Researcher: The target is UPF0125 protein CO611_07450, from Xanthomonadaceae. Its site consists mostly of strands and loops, mixing hydrophobic and charged side chains.

The target sequence is MKIEMLAVWPERVQSQTLTLADGATVADALAASTLARDFPLAGMAIFGKRVTETTVLHEGDRLELLRALLADPKQSRRKRAEAAQAEKTAKNKDRR

The starting antibody Fv is VH: QVQLVQSGAEVKKPGSSVKVSCKASGYDFLSSSISWVRQAPGQGLEYLGYIIPVVGLPNYNDKFKGRVTITADKSTSTAYMELSSLRSEDTAVYYCARFEDGILDDDTDVWGQGTMVTVSS VL: DVVMTQSPLSLPVTLGQPASISCRSSQSFPKSHANIRFYWFQQRPGQSPRRLIYKASTRASGVPDRFSGSGSGTDFTLKISRVEAEDVGVYYCMQEVQSTMTFGQGTKLEIK

The two are predicted to dock like this:
């Protein structure tokens, strides 16, 4: 099967077409790629939705390699606290 | 809590452009993509494209690639879809949406309320 | 280009009875069951769409267990075990393939 891999840098996008065995995973694509070797990988997506290394690939998939962006420590701390509080509230509601 | 709120209805002339906004709240705007889908009156759903806001990477349906531009403003947690060279067949309700496929227990499905765009003389 | 063909396009159903909607893709998926890029959506009258099923058979959070998805290859099915009044609306299948999302034409479910 053939897939497209995109390495997304701040000012450019590098593209590579990979030919992989049917049933290959994201991990297999990363191992076969020259783009992934030096890429500071922090996230991966297919069609803009999060995936993991165990995600199975299909013909024509576009695998998007995403670098980490350094977030403002004040904003990141506030956002994590807000998300943790929302998760606690949702879990307590679900237990009822 | 998690919301996508879109800009109001617009009436446009053929040949002009429209820019629809989609403001996200109640989640980390940079954690997922925003997709754009339209629906002409009495018809089905049609995909336009998506954007990954954290890196500003868009993707477009080839049918619209020459006319559609999708952007994101991280500072306002707002995505935009602009459609140029409008025709009467572009009359539709335009939706933004955010959804994930269960990674990190996130299978959230959120749609904007829709924006009616009417293209007429 | 992938084409998604739904059947039937109009589905009148008696309350409490089962309903079944078929969707055929012009492109086959591999046998793998993990991360199939096939979805079902519901749009109630006057509302935005909502997702019912992802990965062909996984129910989204908040979707009643009377909804189920199945299928592989080119043929997929959405089933409602007991139709309720709130299930009135249009149902769309969708597939993510070839760098795009392709919707079926929709199936209008009505109570007869």
């Amino acid at each position: 099967m053939k897939i497209e891999m995109l390495a997304v840098w701040p000012e450019r996008v590098q593209s590579q077409t990979l030919t992989l065995a049917d049933g290959a995973t994201v991990a297999d694509a990363l191992a076969a790629s020259t783009l992934a070797r030096d890429f500071p990988l922090a996230g991966m997506a297919i069609f803009g939705k999060r995936v993991t290394e165990t995600t199975v690939l299909h013909e024509g998939d576009r695998l998007e390699l995403l670098r980490a962006l350094l977030a403002d420590p004040k904003q990141s701390r506030r956002k994590r606290a807000e998300a943790a509080q929302a998760e606690k509230t949702a879990k307590n509601k679900d237990r009822r | 809590q998690v919301q996508l709120v879109q800009s109001g209805a617009e009436v446009k002339k053929p040949g002009s452009s429209v820019k629809v906004s989609c403001k996200a709240s109640g989640y980390d705007f940079l954690s997922s993509s925003i997709s754009w889908v339209r629906q002409a009156p009495g018809q089905g759903l049609e995909y336009l494209g998506y954007i990954i806001p954290v890196v500003g990477l868009p993707n477009y349906n080839d049918k619209f690639k020459g006319r559609v531009t999708i952007t994101a403003d991280k500072s306002t947690s707002t995505a935009y879809m602009e459609l140029s060279s409008l025709r009467s067949e572009d009359t539709a309700v335009y939706y933004c949406a955010r959804f994930e496929d269960g990674i990190l227990d996130d299978d959230t499905d959120v749609w904007g309320q829709g924006t009616m765009v009417t293209v007429s003389s | 280009d992938v084409v998604m063909t739904q059947s039937p396009l109009s589905l009148p159903v008696t309350l409490g009875q089962p309903a079944s909607i078929s969707c055929r893709s012009s492109q086959s998926f591999p046998k793998s069951h993990a991360n199939i890029r096939f979805y079902w959506f519901q749009q109630r009258p006057g509302q935005s769409p909502r997702r019912l099923i992802y990965k062909a058979s996984t129910r989204a959070s908040g979707v009643p267990d009377r909804f189920s998805g199945s299928g592989s290859g080119t043929d997929f099915t959405l089933k409602i075990s007991r139709v309720e009044a709130e299930d009135v609306g249009v149902y769309y299948c969708m597939q993510e393939v070839q760098s795009t999302m392709t919707f079926g034409q929709g199936t209008k479910l009505e109570i007869k």

Modeller: All structures and outcomes here are computed predictions, not laboratory measurements. Antibody residues are marked HC or LC for heavy or light chain, and unmarked residues are the target's. Numbering runs sequentially along each chain. The parent is the best design so far.

Researcher: The first trial makes I to E at HC position 103 and Q to K at LC position 98. The isoleucine rests against R50 and T52, while the glutamine grazes G60. What happens?

Modeller: The modelled interaction gets stronger, and both mutations carry forward. HC E103 contacts V51 and hydrogen-bonds to T55, while LC K98 only brushes F47 and G60. The new bond may help, but neither mutation is tested alone.

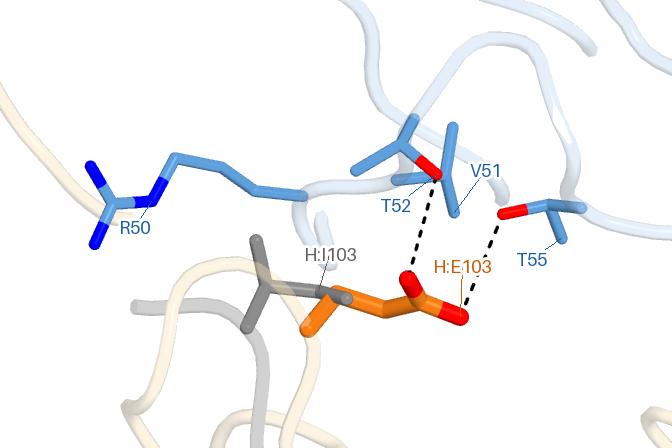
I to E at HC position 103, old side chain gray and new orange, with target R50, V51, T52 and T55 in blue. These views use one predicted model apiece and draw its polar contacts as dashes; the text counts only contacts that most of the models share.

Researcher: What about Y to Q at HC position 50 with D to E at HC position 101? The tyrosine lies against F47, G48 and E64 and hydrogen-bonds to R62 and E64. The aspartate touches K49.

Modeller: The modelled interaction gets much weaker, so the parent stays. No reliable pose emerges, leaving the lost tyrosine contacts as only a possible cause.

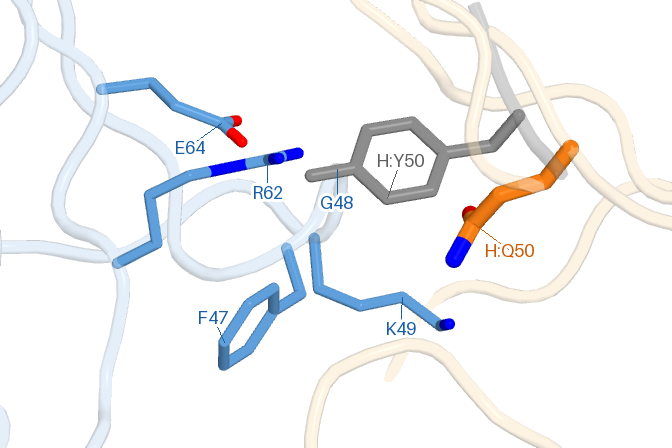
Y to Q at HC position 50, with target F47, G48, R62 and E64.

Researcher: And E to Y at LC position 96 with S to Y at LC position 99? The glutamate contacts F47 and salt-bridges K49; the serine skims F47, G60 and R62.

Modeller: This pair weakens the modelled interaction. LC Y96 still meets F47 and hydrogen-bonds to K49, while LC Y99 contacts F47 and R62 and hydrogen-bonds to E4. These contacts may not repay the lost charge pair.

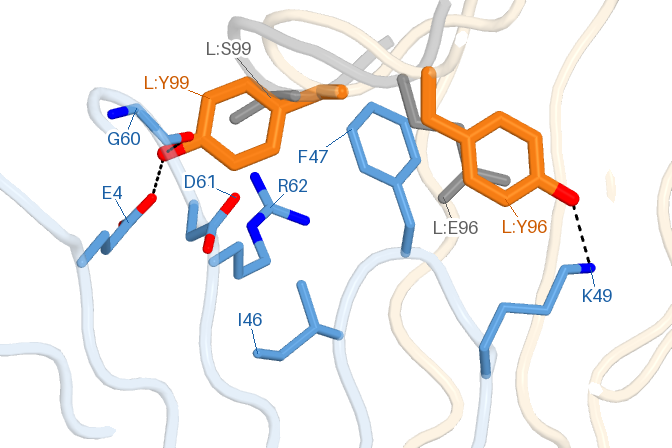
E to Y at LC position 96 and S to Y at LC position 99, with target E4, F47, K49 and R62.

Researcher: LC N35 hydrogen-bonds to the V56 backbone and, through its own backbone, to H58. What does N to S at position 35 do?

Modeller: The modelled interaction gets weaker. Serine touches V56 but makes neither bond, perhaps because its shorter reach leaves the loop differently seated.

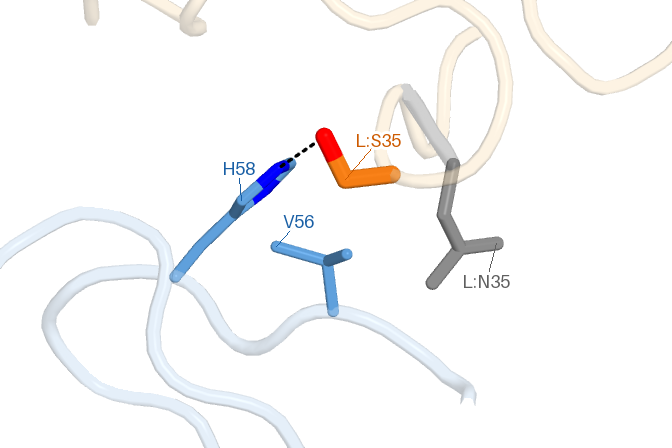
N to S at LC position 35, old binder overlaid on the new pose, with target V56 and H58.

Researcher: HC E100 lies against R50 and hydrogen-bonds to its backbone. How does E to Q at position 100 fare?

Modeller: It weakens the modelled interaction. Glutamine keeps the backbone bond and touches K49, so the likely cost is removing a negative charge beside the positive K49 and R50.

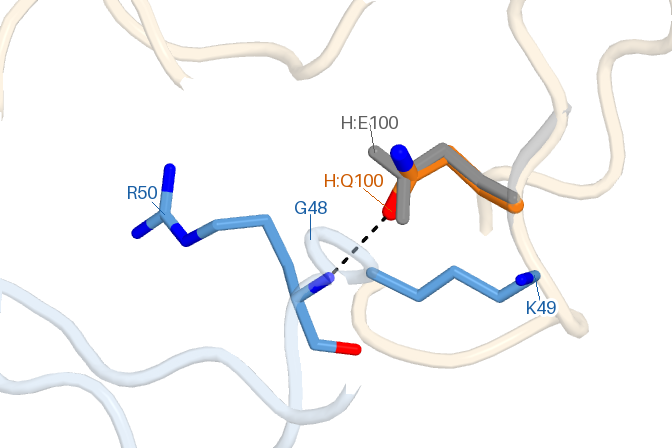
E to Q at HC position 100, old binder overlaid on the new pose, with target G48, K49 and R50.

Researcher: Consider R to N at LC position 37. The arginine contacts I46 and F47 and salt-bridges D61.

Modeller: The modelled interaction becomes far weaker. Asparagine finds no lasting contact, the pose shifts, and LC N35 loses its hydrogen bonds. The long, positive arginine probably anchors this loop.

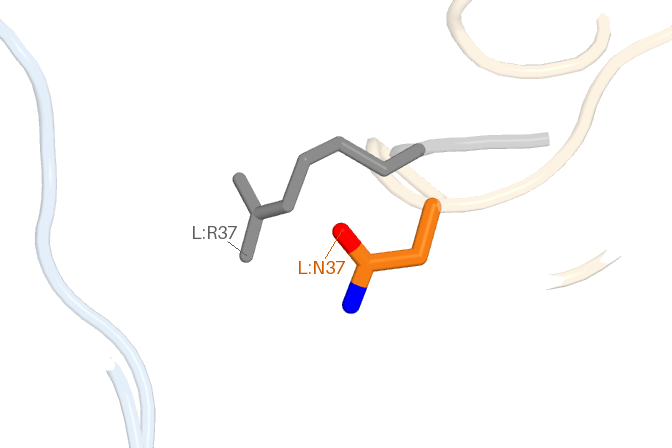
R to N at LC position 37, old binder overlaid on the new pose.

Researcher: What about S to Y at HC position 32, where serine has no consistent target contact?

Modeller: Here the modelled interaction gets stronger, and the mutation joins the parent. Tyrosine settles against R50, plausibly because an aromatic ring suits arginine's flat, positive end.

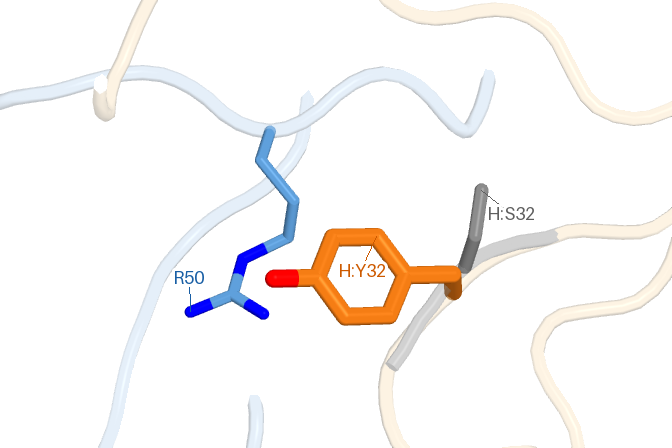
S to Y at HC position 32, with target R50.

Researcher: Take V to Y at HC position 55 with S to V at LC position 99. The original valine touches V8, and the serine grazes F47 and G60.

Modeller: The modelled interaction gets weaker. HC Y55 spreads across L6, V8, E64 and L66, and LC V99 brushes F47, but HC V54 loses its backbone hydrogen bond to R67. The bulky ring may disturb its neighbour, though either mutation could be responsible.

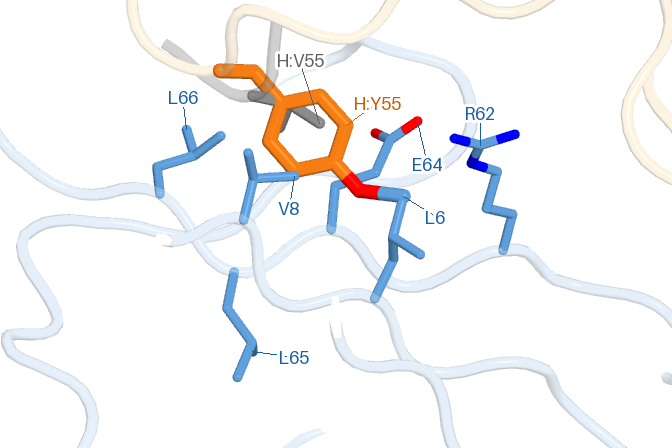
V to Y at HC position 55, with target L6, V8, E64 and L66.

Researcher: And V to M at HC position 55 with N to D at HC position 59? The valine touches V8, and the asparagine just reaches R62.

Modeller: Together they strengthen the modelled interaction, giving a new parent. The pose shifts, HC M55 covers L6, V8, E64 and L66, and HC D59 salt-bridges R62. Flexible packing and charge pairing may both help. Tyrosine reaches the same residues as methionine, so coverage alone does not explain the gain.

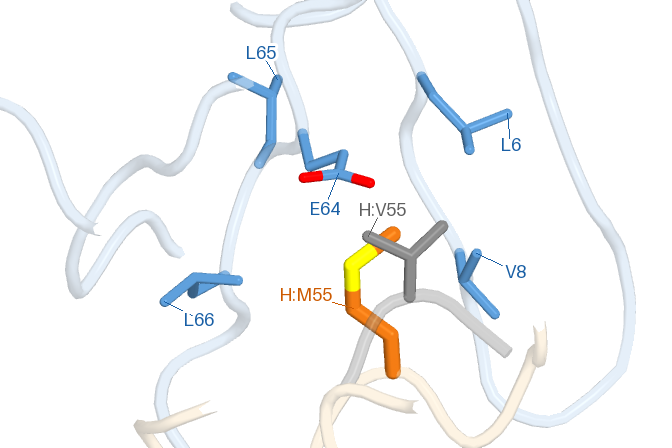
V to M at HC position 55, with target L6, V8, E64 and L66.

Researcher: What follows from Y to M at HC position 50 with D to W at HC position 101? The tyrosine contacts F47 and G48 and hydrogen-bonds to R62 and E64; the aspartate touches K49.

Modeller: A much weaker modelled interaction. In a shifted pose, HC W101 meets I46, K49 and V51, but HC M50 merely grazes F47, and HC S33 loses its bond to the G48 backbone. Losing the tyrosine's network probably contributes.

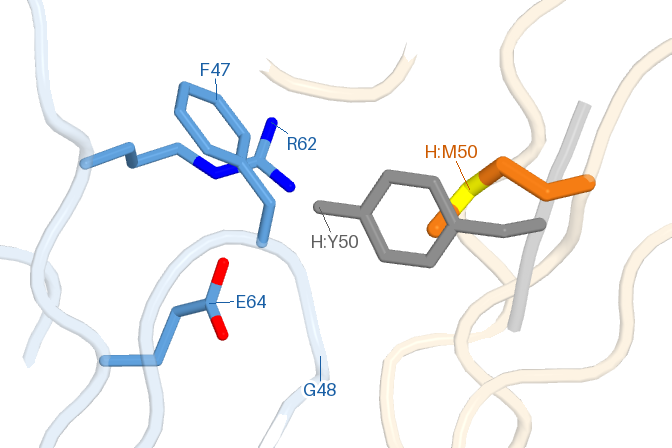
Y to M at HC position 50, with target F47, G48, R62 and E64.

Researcher: Another trial pairs Y to S at HC position 50 with I to R at HC position 52. The tyrosine has those same contacts, and the isoleucine rests on G48, E64 and L66.

Modeller: The modelled interaction gets far weaker. The pose moves, HC S50 has no stable contact, and HC R52 hydrogen-bonds to the G48 backbone but leaves E64 and L66. Both mutations probably erode the central packing.

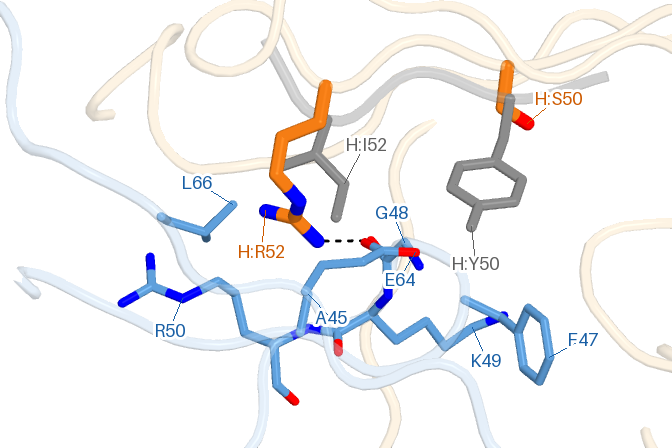
Y to S at HC position 50 and I to R at HC position 52, with target F47, G48, E64 and L66.

Researcher: HC F99 sits against K49. What does F to E at position 99 do?

Modeller: It makes the modelled interaction much weaker. Glutamate salt-bridges K49, but the pose shifts, HC Y32 leaves R50, and HC E100 loses its bond to the R50 backbone. The ring seems to provide support that a charge pair cannot replace.

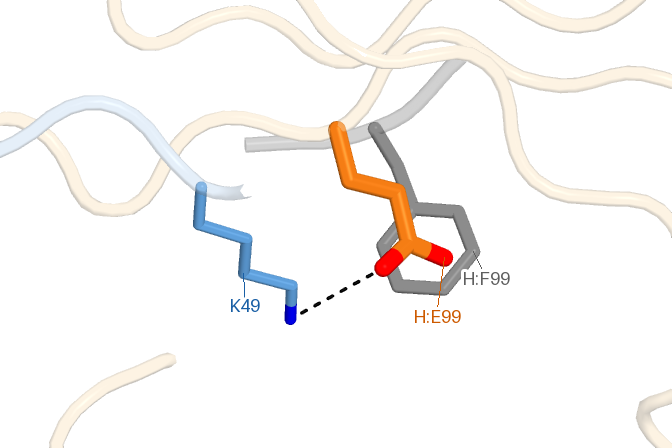
F to E at HC position 99, with target K49.

Researcher: And S to K at LC position 61, where serine makes no regular target contact?

Modeller: The modelled interaction is about the same, so the parent stays. Lysine also finds no steady partner, which probably explains it.

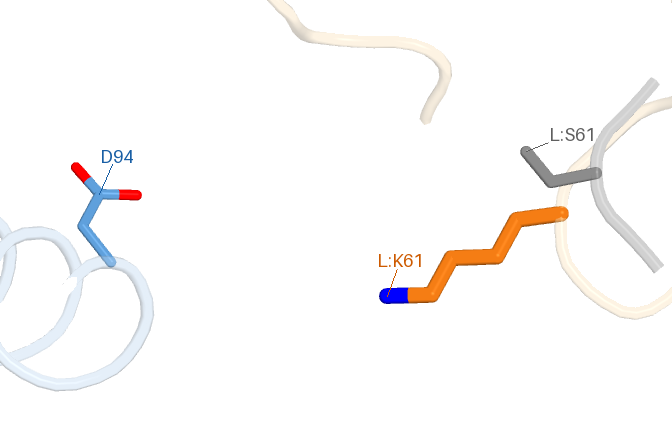
S to K at LC position 61, with target D94.

Researcher: How about G to F at HC position 26 with M to H at HC position 55? The glycine has no lasting contact; the methionine covers L6, V8, E64 and L66.

Modeller: The modelled interaction weakens. HC F26 gains no stable contact, and HC H55 keeps only L6 and V8. The more polar histidine may suit this patch less well, though losing glycine's flexibility could also matter.

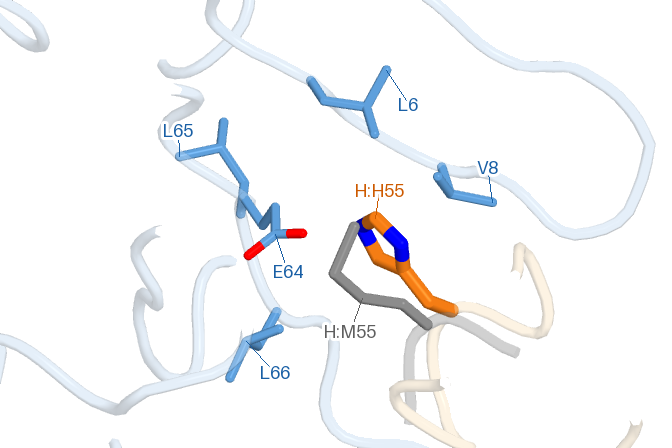
M to H at HC position 55, with target L6, V8, E64 and L66.

Researcher: Consider Y to F at HC position 50 with K to V at LC position 98. Both original residues touch F47, and the tyrosine also meets G48 and hydrogen-bonds to R62 and E64.

Modeller: The modelled interaction gets weaker. The pose shifts, with HC F50 still on F47 and G48 and LC V98 on F47. The bonds to R62 and E64 vanish, suggesting the hydroxyl matters, though this trial does not isolate it.

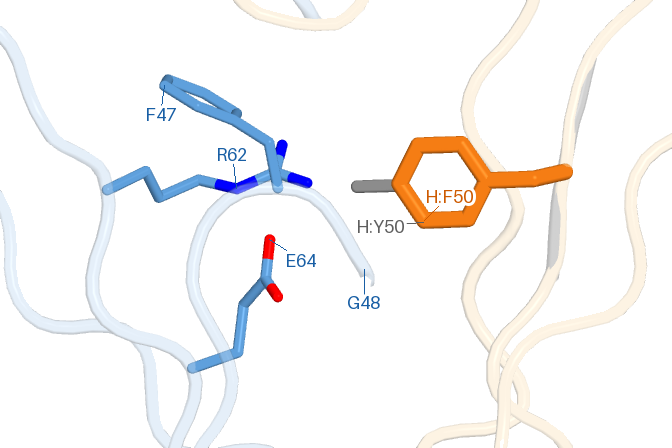
Y to F at HC position 50, old binder overlaid on the new pose, with target F47, G48, R62 and E64.

Researcher: What about S to W at HC position 31 with E to D at LC position 96? The serine's backbone hydrogen-bonds to R50, and the glutamate salt-bridges K49.

Modeller: The modelled interaction is essentially unchanged, and the parent stays. Both of those contacts survive, and HC W31 adds packing against A42, L66 and R67. The contacts do not explain why this brings no gain.

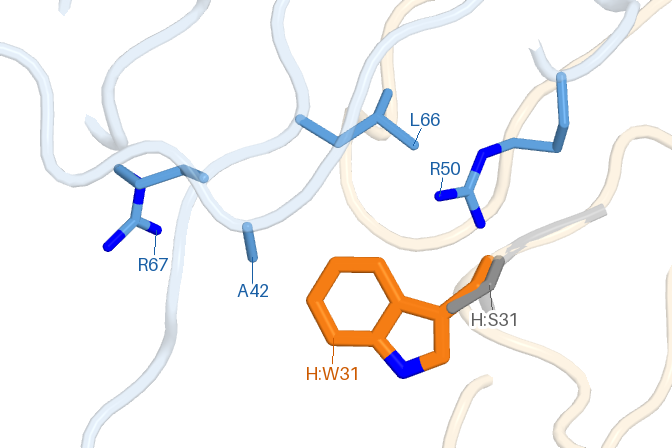
S to W at HC position 31, with target A42, R50, L66 and R67.

Researcher: Which design ranks best overall?

Modeller: The one carrying HC Y32, HC M55, HC D59, HC E103 and LC K98. Its modelled interaction is far stronger than the start's, and its interface is predicted with confidence.

Its sequence is VH: QVQLVQSGAEVKKPGSSVKVSCKASGYDFLSYSISWVRQAPGQGLEYLGYIIPVMGLPDYNDKFKGRVTITADKSTSTAYMELSSLRSEDTAVYYCARFEDGELDDDTDVWGQGTMVTVSS VL: DVVMTQSPLSLPVTLGQPASISCRSSQSFPKSHANIRFYWFQQRPGQSPRRLIYKASTRASGVPDRFSGSGSGTDFTLKISRVEAEDVGVYYCMQEVKSTMTFGQGTKLEIK

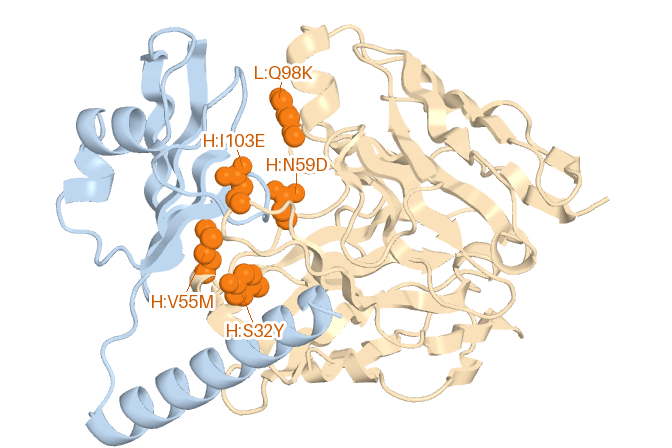
The whole final complex, target pale blue and binder pale orange, with side chains that differ from the start as orange spheres.

Researcher: What does this target want from a binder?

Modeller: The predictions favor a centre built on HC Y50, with its ring on F47 and G48 and its hydroxyl toward R62 and E64. Beside it, hydrophobic HC I52 and flexible HC M55 cover the strands. Around K49 and R50, they favor aromatic HC Y32 and HC F99, with acids at HC position 100 and LC position 96. Positive LC R37 pairs with D61. Acidic HC D59 meets R62 and HC E103 meets T55, although their benefit, like that of the central residues, is inferred from paired mutations.

The predictions argue against replacing HC Y50, shortening LC N35, removing the charge from HC E100 or LC R37, or trading the HC F99 ring for a salt bridge. Added contacts seem most useful when they leave these anchors intact.